Nanobody substitutions against a fructose-specific IIA component

The target was the fructose-specific IIA component of the PTS system from Bacillota.

Target sequence: MEIIELFDESTMNLNLQGETKDQIIEEMVTLLDEGGVLADKDDYKKAIYAREEQSSTGLGFDIAIPHAKTAAVKTARVAFGKSDKGFDFGAEDGTKAHLIFMIAATDTDSNLHLQALATLSRNLIKADFRAKLLAANTAGEVMDVLKTL

Starting nanobody, numbered sequentially along the chain: EVQLVESGGGVVQPGGSLRLSCAASGFPFGYYLMSWVRQAPGKGPEWVSSIMGNNVDTLYADSVKGRFTISRDNSKNTLYLQMNSLRPEDTALYYCARDVLSKEQVLEFFSGGHSSQGTLVTVSS

In silico complex, binder last:
Amino acid sequence: MEIIELFDESTMNLNLQGETKDQIIEEMVTLLDEGGVLADKDDYKKAIYAREEQSSTGLGFDIAIPHAKTAAVKTARVAFGKSDKGFDFGAEDGTKAHLIFMIAATDTDSNLHLQALATLSRNLIKADFRAKLLAANTAGEVMDVLKTL
Amino acid sequence: EVQLVESGGGVVQPGGSLRLSCAASGFPFGYYLMSWVRQAPGKGPEWVSSIMGNNVDTLYADSVKGRFTISRDNSKNTLYLQMNSLRPEDTALYYCARDVLSKEQVLEFFSGGHSSQGTLVTVSS
């Protein structure tokens, strides 16, 4: 399965308003829920927090990749978010993030979320890839960058 | 040049334990998903377990879940597999691999001329 199949313009928000981890998680979970991919918004959010409590998914390099695999997801999706001003996602070095990928995986796909996480992480360590995402002004431009995955 | 060197295999009785190690060099180890794969004599290759660079996000094949624990030490560029409650069907040549998760990737790993010799685990009474 190509990772691009997990993205859709309906679950992209290039103008995130949150500044704190809780605010950003709420915006991103709402984005997924309004995109029709969650069977249970509150249970999915609980799964995201359960994973975050093990260790922060603030990757560094201006990126956060929160993720959960749960029965509360009915359609696998990766939501994309961007904030020009940045937000706190608990990176160990204390730096803010400007890009976030929230991975929602169904309970029945045994390795989908790790496939997505590995592919995204491997590309996001490349400065030119991050720069293209930061420069994108529309969901279509974001999709064009993601097609190079 | 990417190099992966497995060690820690041996002969154990059913119910025994072994700890495998994989020394990695030639790439930024901490950024890569690492996997253990295995091939039993006369059988097709099998994915065993994977771990993300953050040493937290892991995945296991159903056949080993609860018995095997994958881990890594990024400061030593080393991947580990703690194998407990070993069974005769765990007998295989074990390899560490970079970025191998899907069945297609496992087949490519074995057909594509992986450079390591693996480490042999034999579970026999």

All structures and binding effects described here were computed, and none was measured.

The first mutant carried isoleucine in place of Met52, and its modelled binding rose sharply over that of the start. The starting nanobody could not be placed reliably on the target, whereas the mutant docked with Ile52 against Leu117 and Ala118 of a target helix. A compact, branched side chain probably suited this hydrophobic patch better than the long, flexible methionine. This mutant became the incumbent, the best design so far and the parent of the next.

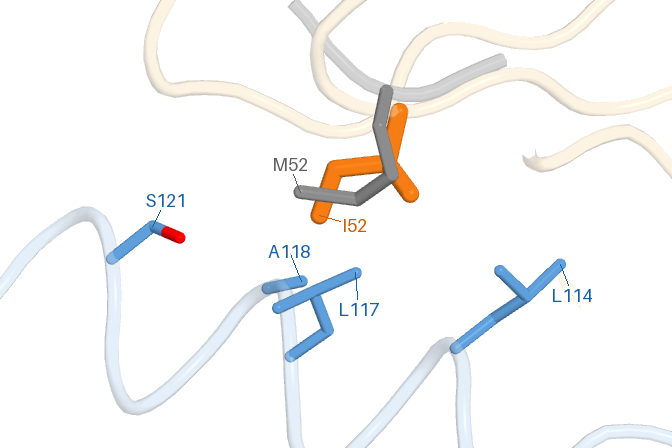
Isoleucine (orange) in place of Met52 (gray), with target Leu114, Leu117, Ala118 and Ser121 in blue. The close-ups each come from a single predicted structure, whose polar contacts are dashed; the description keeps to bonds found in a majority of the models.

Introduced into the incumbent, leucine in place of Asp57 severely compromised predicted affinity. Asp57 had formed a salt bridge with target Arg51 and had lain against target His67, hydrogen bonding to it. Leucine, though similar in shape, could make neither polar interaction, and the model no longer settled on a binding mode. Asp57 stayed.

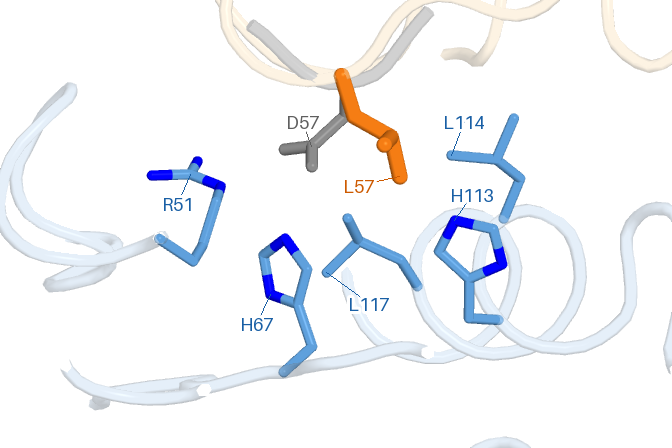
Leucine in place of Asp57, laid onto the incumbent's pose, with target Arg51, His67, His113, Leu114 and Leu117.

The mutant with arginine in place of Asp57 was predicted to bind far less strongly and was dropped. It too had no dependable placement. Reversing the charge would have set one arginine opposite another, target Arg51, presumably turning attraction into repulsion.

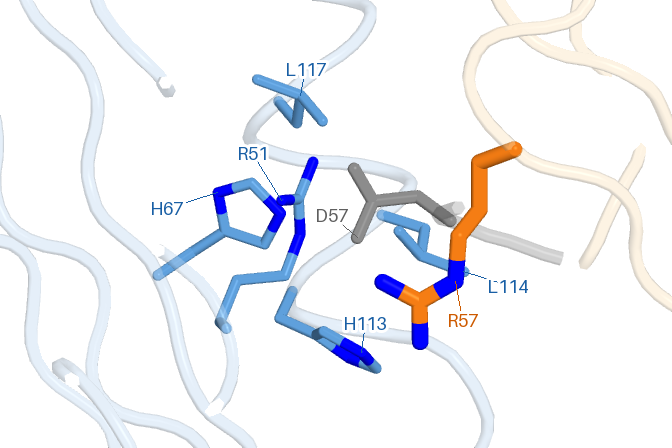
Arginine in place of Asp57, with target Arg51, His67, His113, Leu114 and Leu117.

Per the model, threonine in place of Ser102 moved binding well above the incumbent's. The serine had made no consistent contact, while threonine rested against Gln115 on the target helix. Its added methyl group probably supplied packing surface without sacrificing the hydroxyl. Thr102 was carried forward alongside Ile52.

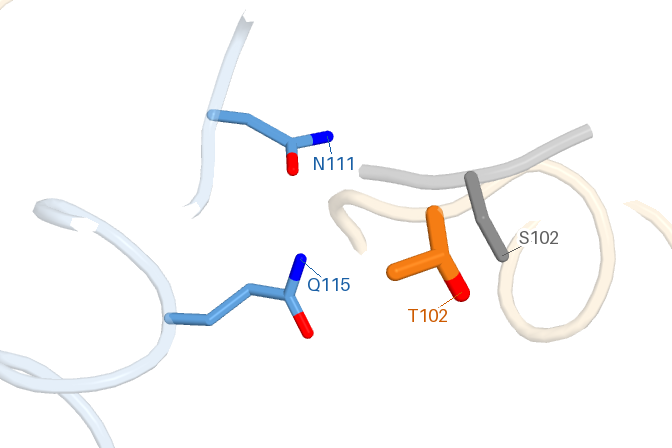
Threonine in place of Ser102, with target Asn111 and Gln115.

Tyrosine in place of Ile52 gave a much poorer computed affinity. Where isoleucine had fitted against target Leu117 and Ala118, tyrosine left the whole docking uncertain. The rigid ring was probably too large for the space beside the helix, and Ile52 was retained.

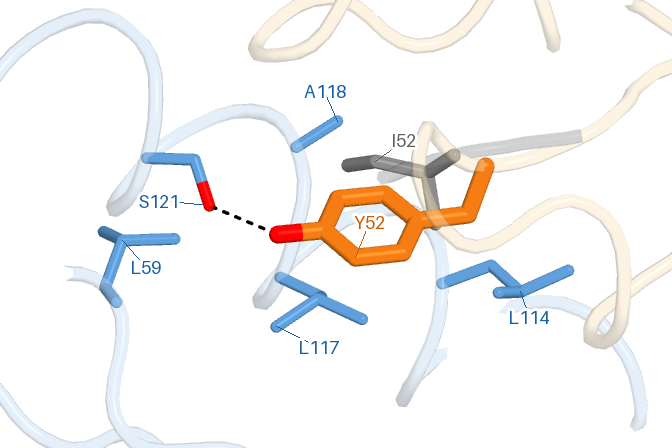
Tyrosine in place of Ile52, with target Leu59, Leu114, Leu117, Ala118 and Ser121.

A mutant bearing valine in place of Tyr31 was expected to bind much more weakly. Tyr31 had spanned the target's loop residues Leu59 and Phe61 and its helical Ile125, with a backbone hydrogen bond to target Ser121. Valine, apparently too short to cover this hydrophobic surface, kept only the contact with Ile125. Farther away, binder Thr102 also parted from target Gln115. The incumbent stood.

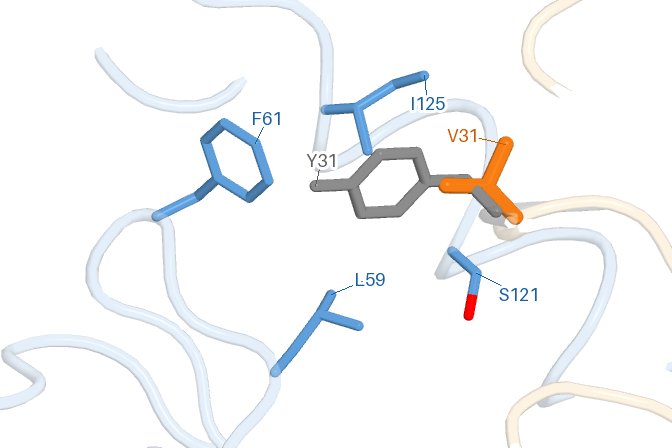
Valine in place of Tyr31, with target Leu59, Phe61, Ser121 and Ile125.

With glutamine in place of Asn54 and tyrosine in place of the binder's Leu59, modelled binding fell steeply. Asn54 had hydrogen bonded to Ser55 in a target loop, but the longer glutamine found no lasting partner. At binder position 59, leucine's contact with target Asn111 gave way to one between tyrosine and target Leu114. The backbone hydrogen bond from binder Tyr31 to target Ser121 disappeared as well. Either substitution, or both, could have been responsible, and neither was kept.

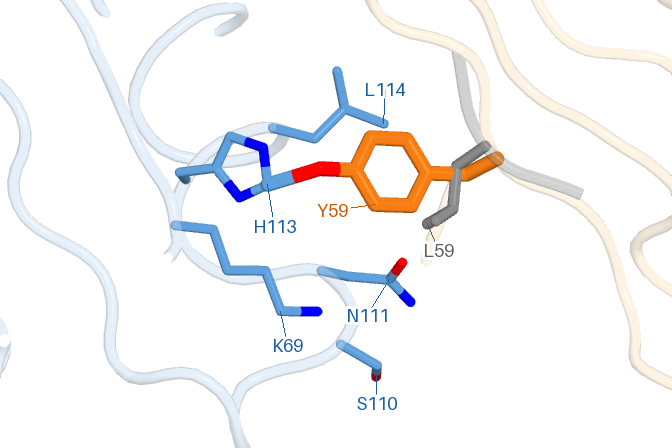
Tyrosine in place of binder Leu59, with target Lys69, Ser110, Asn111, His113 and Leu114.

Putting valine in place of Asp57 greatly impaired predicted affinity. No convincing complex emerged, and valine had nothing with which to replace the polar bonds to target Arg51 and His67. Together with the leucine and arginine results, this suggested that the carboxylate itself mattered, and Asp57 remained.

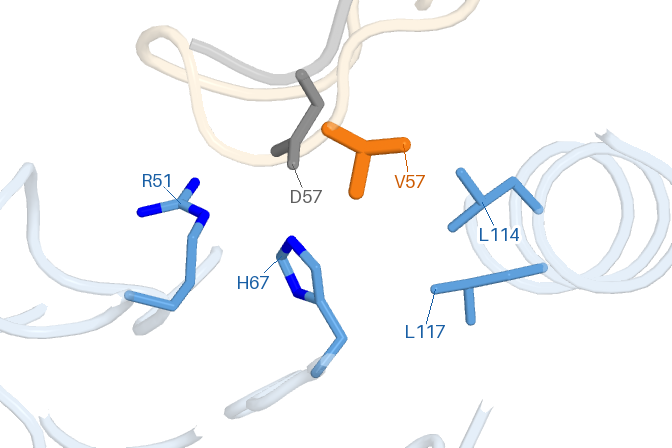
Valine in place of Asp57, with target Arg51, His67, Leu114 and Leu117.

The mutant combining arginine in place of Gly30 with isoleucine in place of Thr58 was predicted to bind more strongly. Neither glycine nor arginine at position 30 engaged the target consistently, and position 58 only grazed target Leu114 before and after, so their own contacts did not explain the gain. The residues flanking Ile58 did acquire packing, Asp57 against target Leu117 and binder Leu59 against target His113, which hinted at an indirect effect. The two substitutions were never separated, and both passed into the new incumbent.

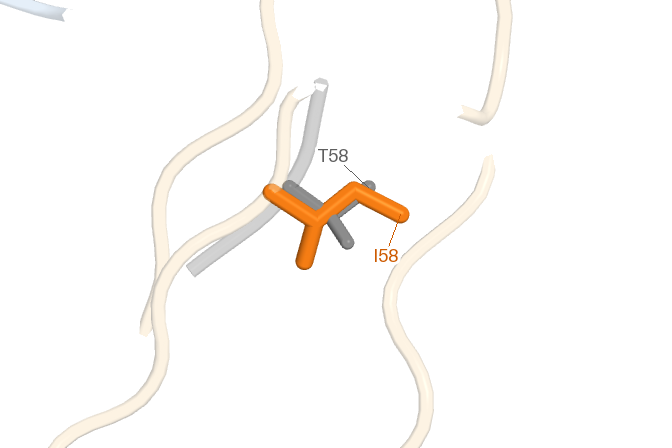
Isoleucine in place of Thr58, with no target residue near enough to be drawn.

Computed binding dropped far below the incumbent's with tyrosine in place of Leu33. Leucine had touched both Leu114 and Ala118 on the target helix, and tyrosine kept only Ala118. New contacts appeared, from binder Tyr32 to target Ile125 and from binder Ile52 and Asp57 to target Leu114. However, binder Tyr31 lost its backbone hydrogen bond, binder Leu59 left target His113, and binder Leu101 left target Asn111. The larger ring seemed to have shifted the interface into a poorer fit, and it was not adopted.

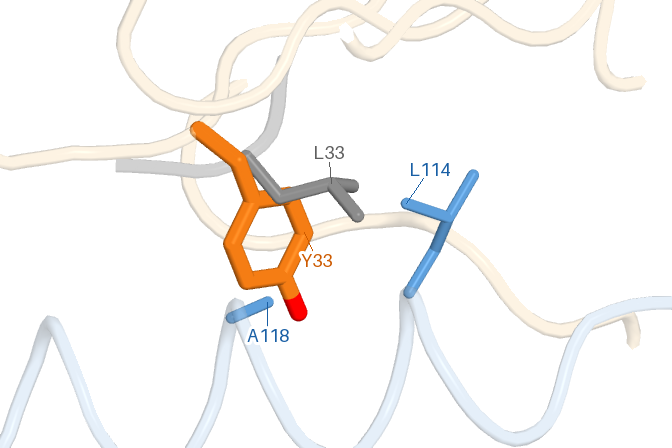
Tyrosine in place of Leu33, with target Leu114 and Ala118.

Introducing phenylalanine in place of Ile52 badly compromised modelled affinity. The ring kept isoleucine's contacts with target Leu117 and Ala118 and added Leu114, while binder Tyr32 reached target Ile125 and binder Asp57 reached target Leu114. Yet binder Tyr31 lost its packing against target Leu59 and Ile125, along with its backbone bond to Ser121. Extra bulk at position 52 probably bought local contact at the expense of a more valuable site nearby. Isoleucine stayed.

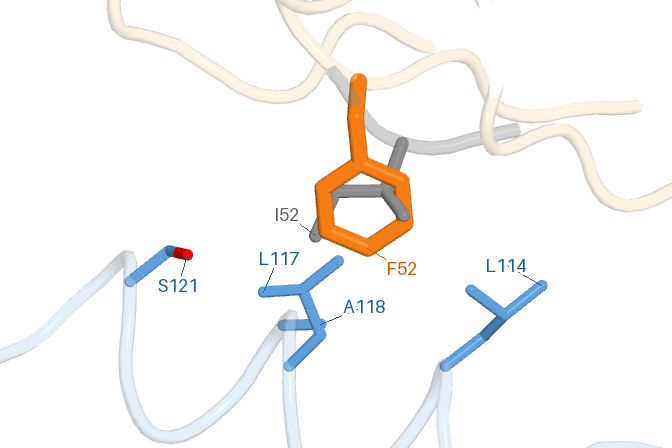
Phenylalanine in place of Ile52, with target Leu114, Leu117, Ala118 and Ser121.

The mutant with glutamate in place of Leu101 was expected to bind far less tightly and was set aside. Leucine had lain across target Asn111, Leu114 and Gln115, of which glutamate touched only Asn111. Binder Leu59 and Thr102 also came away from target His113 and Gln115, respectively. A carboxylate, costly to strip of water, was probably a poor neighbour for the hydrophobic Leu114.

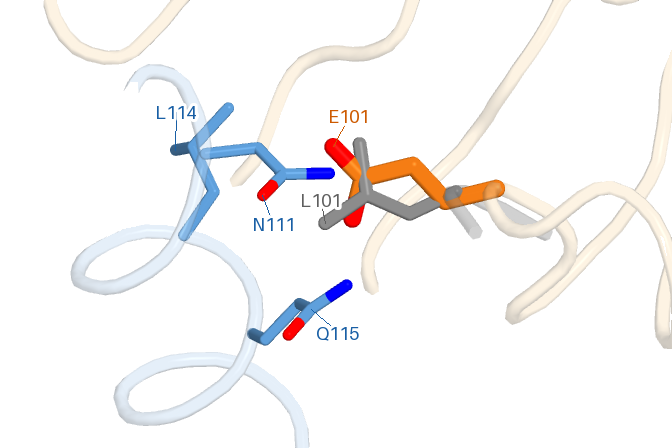
Glutamate in place of Leu101, with target Asn111, Leu114 and Gln115.

Valine in place of Tyr31, now in the incumbent carrying Arg30 and Ile58, moved predicted binding downward. Once more valine held target Ile125 but lost target Leu59, Phe61 and the backbone bond to Ser121. The penalty was milder than before, perhaps because binder Thr102 kept its contact this time. Tyr31 was retained.

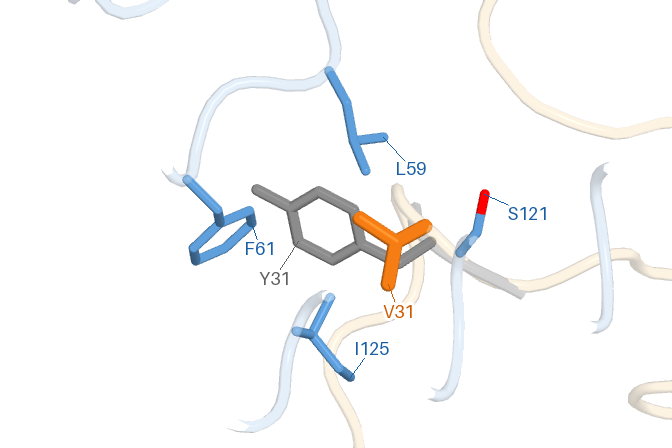
Valine in place of Tyr31, with target Leu59, Phe61, Ser121 and Ile125.

Methionine in place of Tyr31 gave a greatly reduced computed affinity. It reached target Leu59, Phe61 and Ile125, as tyrosine had, but the backbone hydrogen bond to target Ser121 was absent. Hydrophobic reach alone therefore seemed insufficient, and a rigid ring may have been needed to seat the main chain. The incumbent was unchanged.

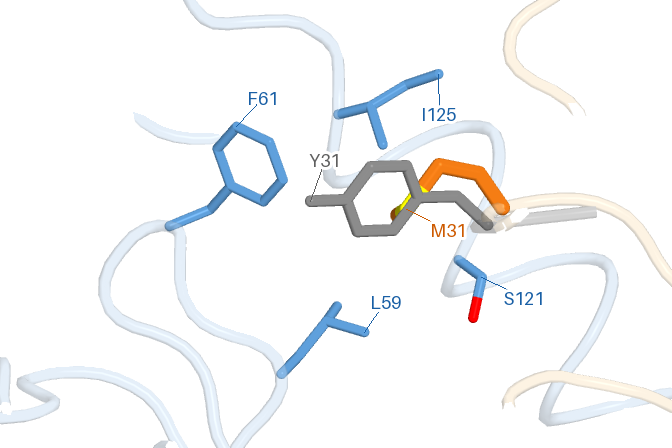
Methionine in place of Tyr31, with target Leu59, Phe61, Ser121 and Ile125.

The mutant with phenylalanine in place of Tyr31 was predicted to bind about as strongly as the incumbent. It preserved both the packing against target Leu59, Phe61 and Ile125 and the backbone bond to Ser121. Set beside valine and methionine, this implied that the aromatic ring did the work and that the hydroxyl was dispensable. With no clear gain, Tyr31 stayed.

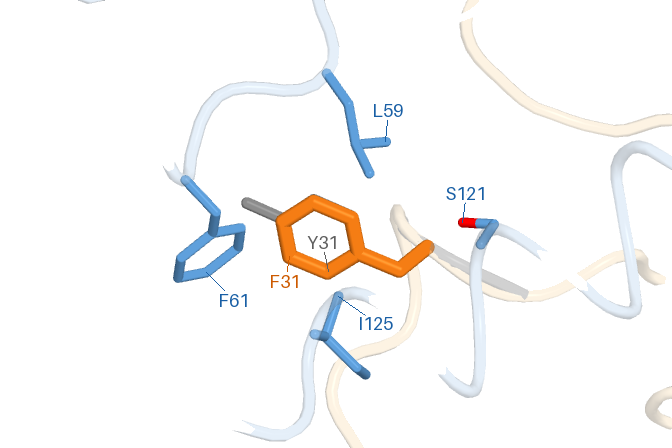
Phenylalanine in place of Tyr31, with target Leu59, Phe61, Ser121 and Ile125.

The best design overall thus differed from the start by Arg30, Ile52, Ile58 and Thr102. Its interface was modelled with confidence, and its predicted binding was far better than that of the starting nanobody.

Final sequence: EVQLVESGGGVVQPGGSLRLSCAASGFPFRYYLMSWVRQAPGKGPEWVSSIIGNNVDILYADSVKGRFTISRDNSKNTLYLQMNSLRPEDTALYYCARDVLTKEQVLEFFSGGHSSQGTLVTVSS

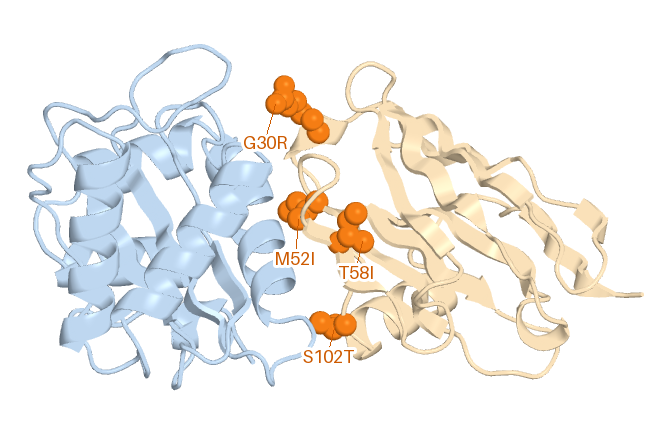
The whole final complex, with the target pale blue, the binder pale orange and the side chains that differ from the start as orange spheres.

Taken together, the predictions favored medium-sized aliphatic side chains along the target helix bearing Leu114, Leu117 and Ala118, supplied by binder Leu33, Ile52, Leu59 and Leu101, with Thr102 against target Gln115. They also favored tyrosine or phenylalanine at binder position 31, covering target Leu59, Phe61 and Ile125, and aspartate at 57, facing target Arg51 and His67. Binder Arg30 and Ile58 were favored as a pair, despite little direct contact. Other modelled contacts went untested: binder Asp99 formed a salt bridge with target Arg122, binder Tyr32 leaned on the same arginine, binder Pro28 met target Ile125, and binder Val56 met target Arg51 and Gln54.

On the binder, the predictions argued against aromatic bulk at 33 or 52, valine or methionine at 31, hydrophobic or positive residues at 57, glutamate at 101, and Gln54 combined with Tyr59. A larger side chain that added contacts was still disfavored when binder Tyr31 was unsettled in the exchange.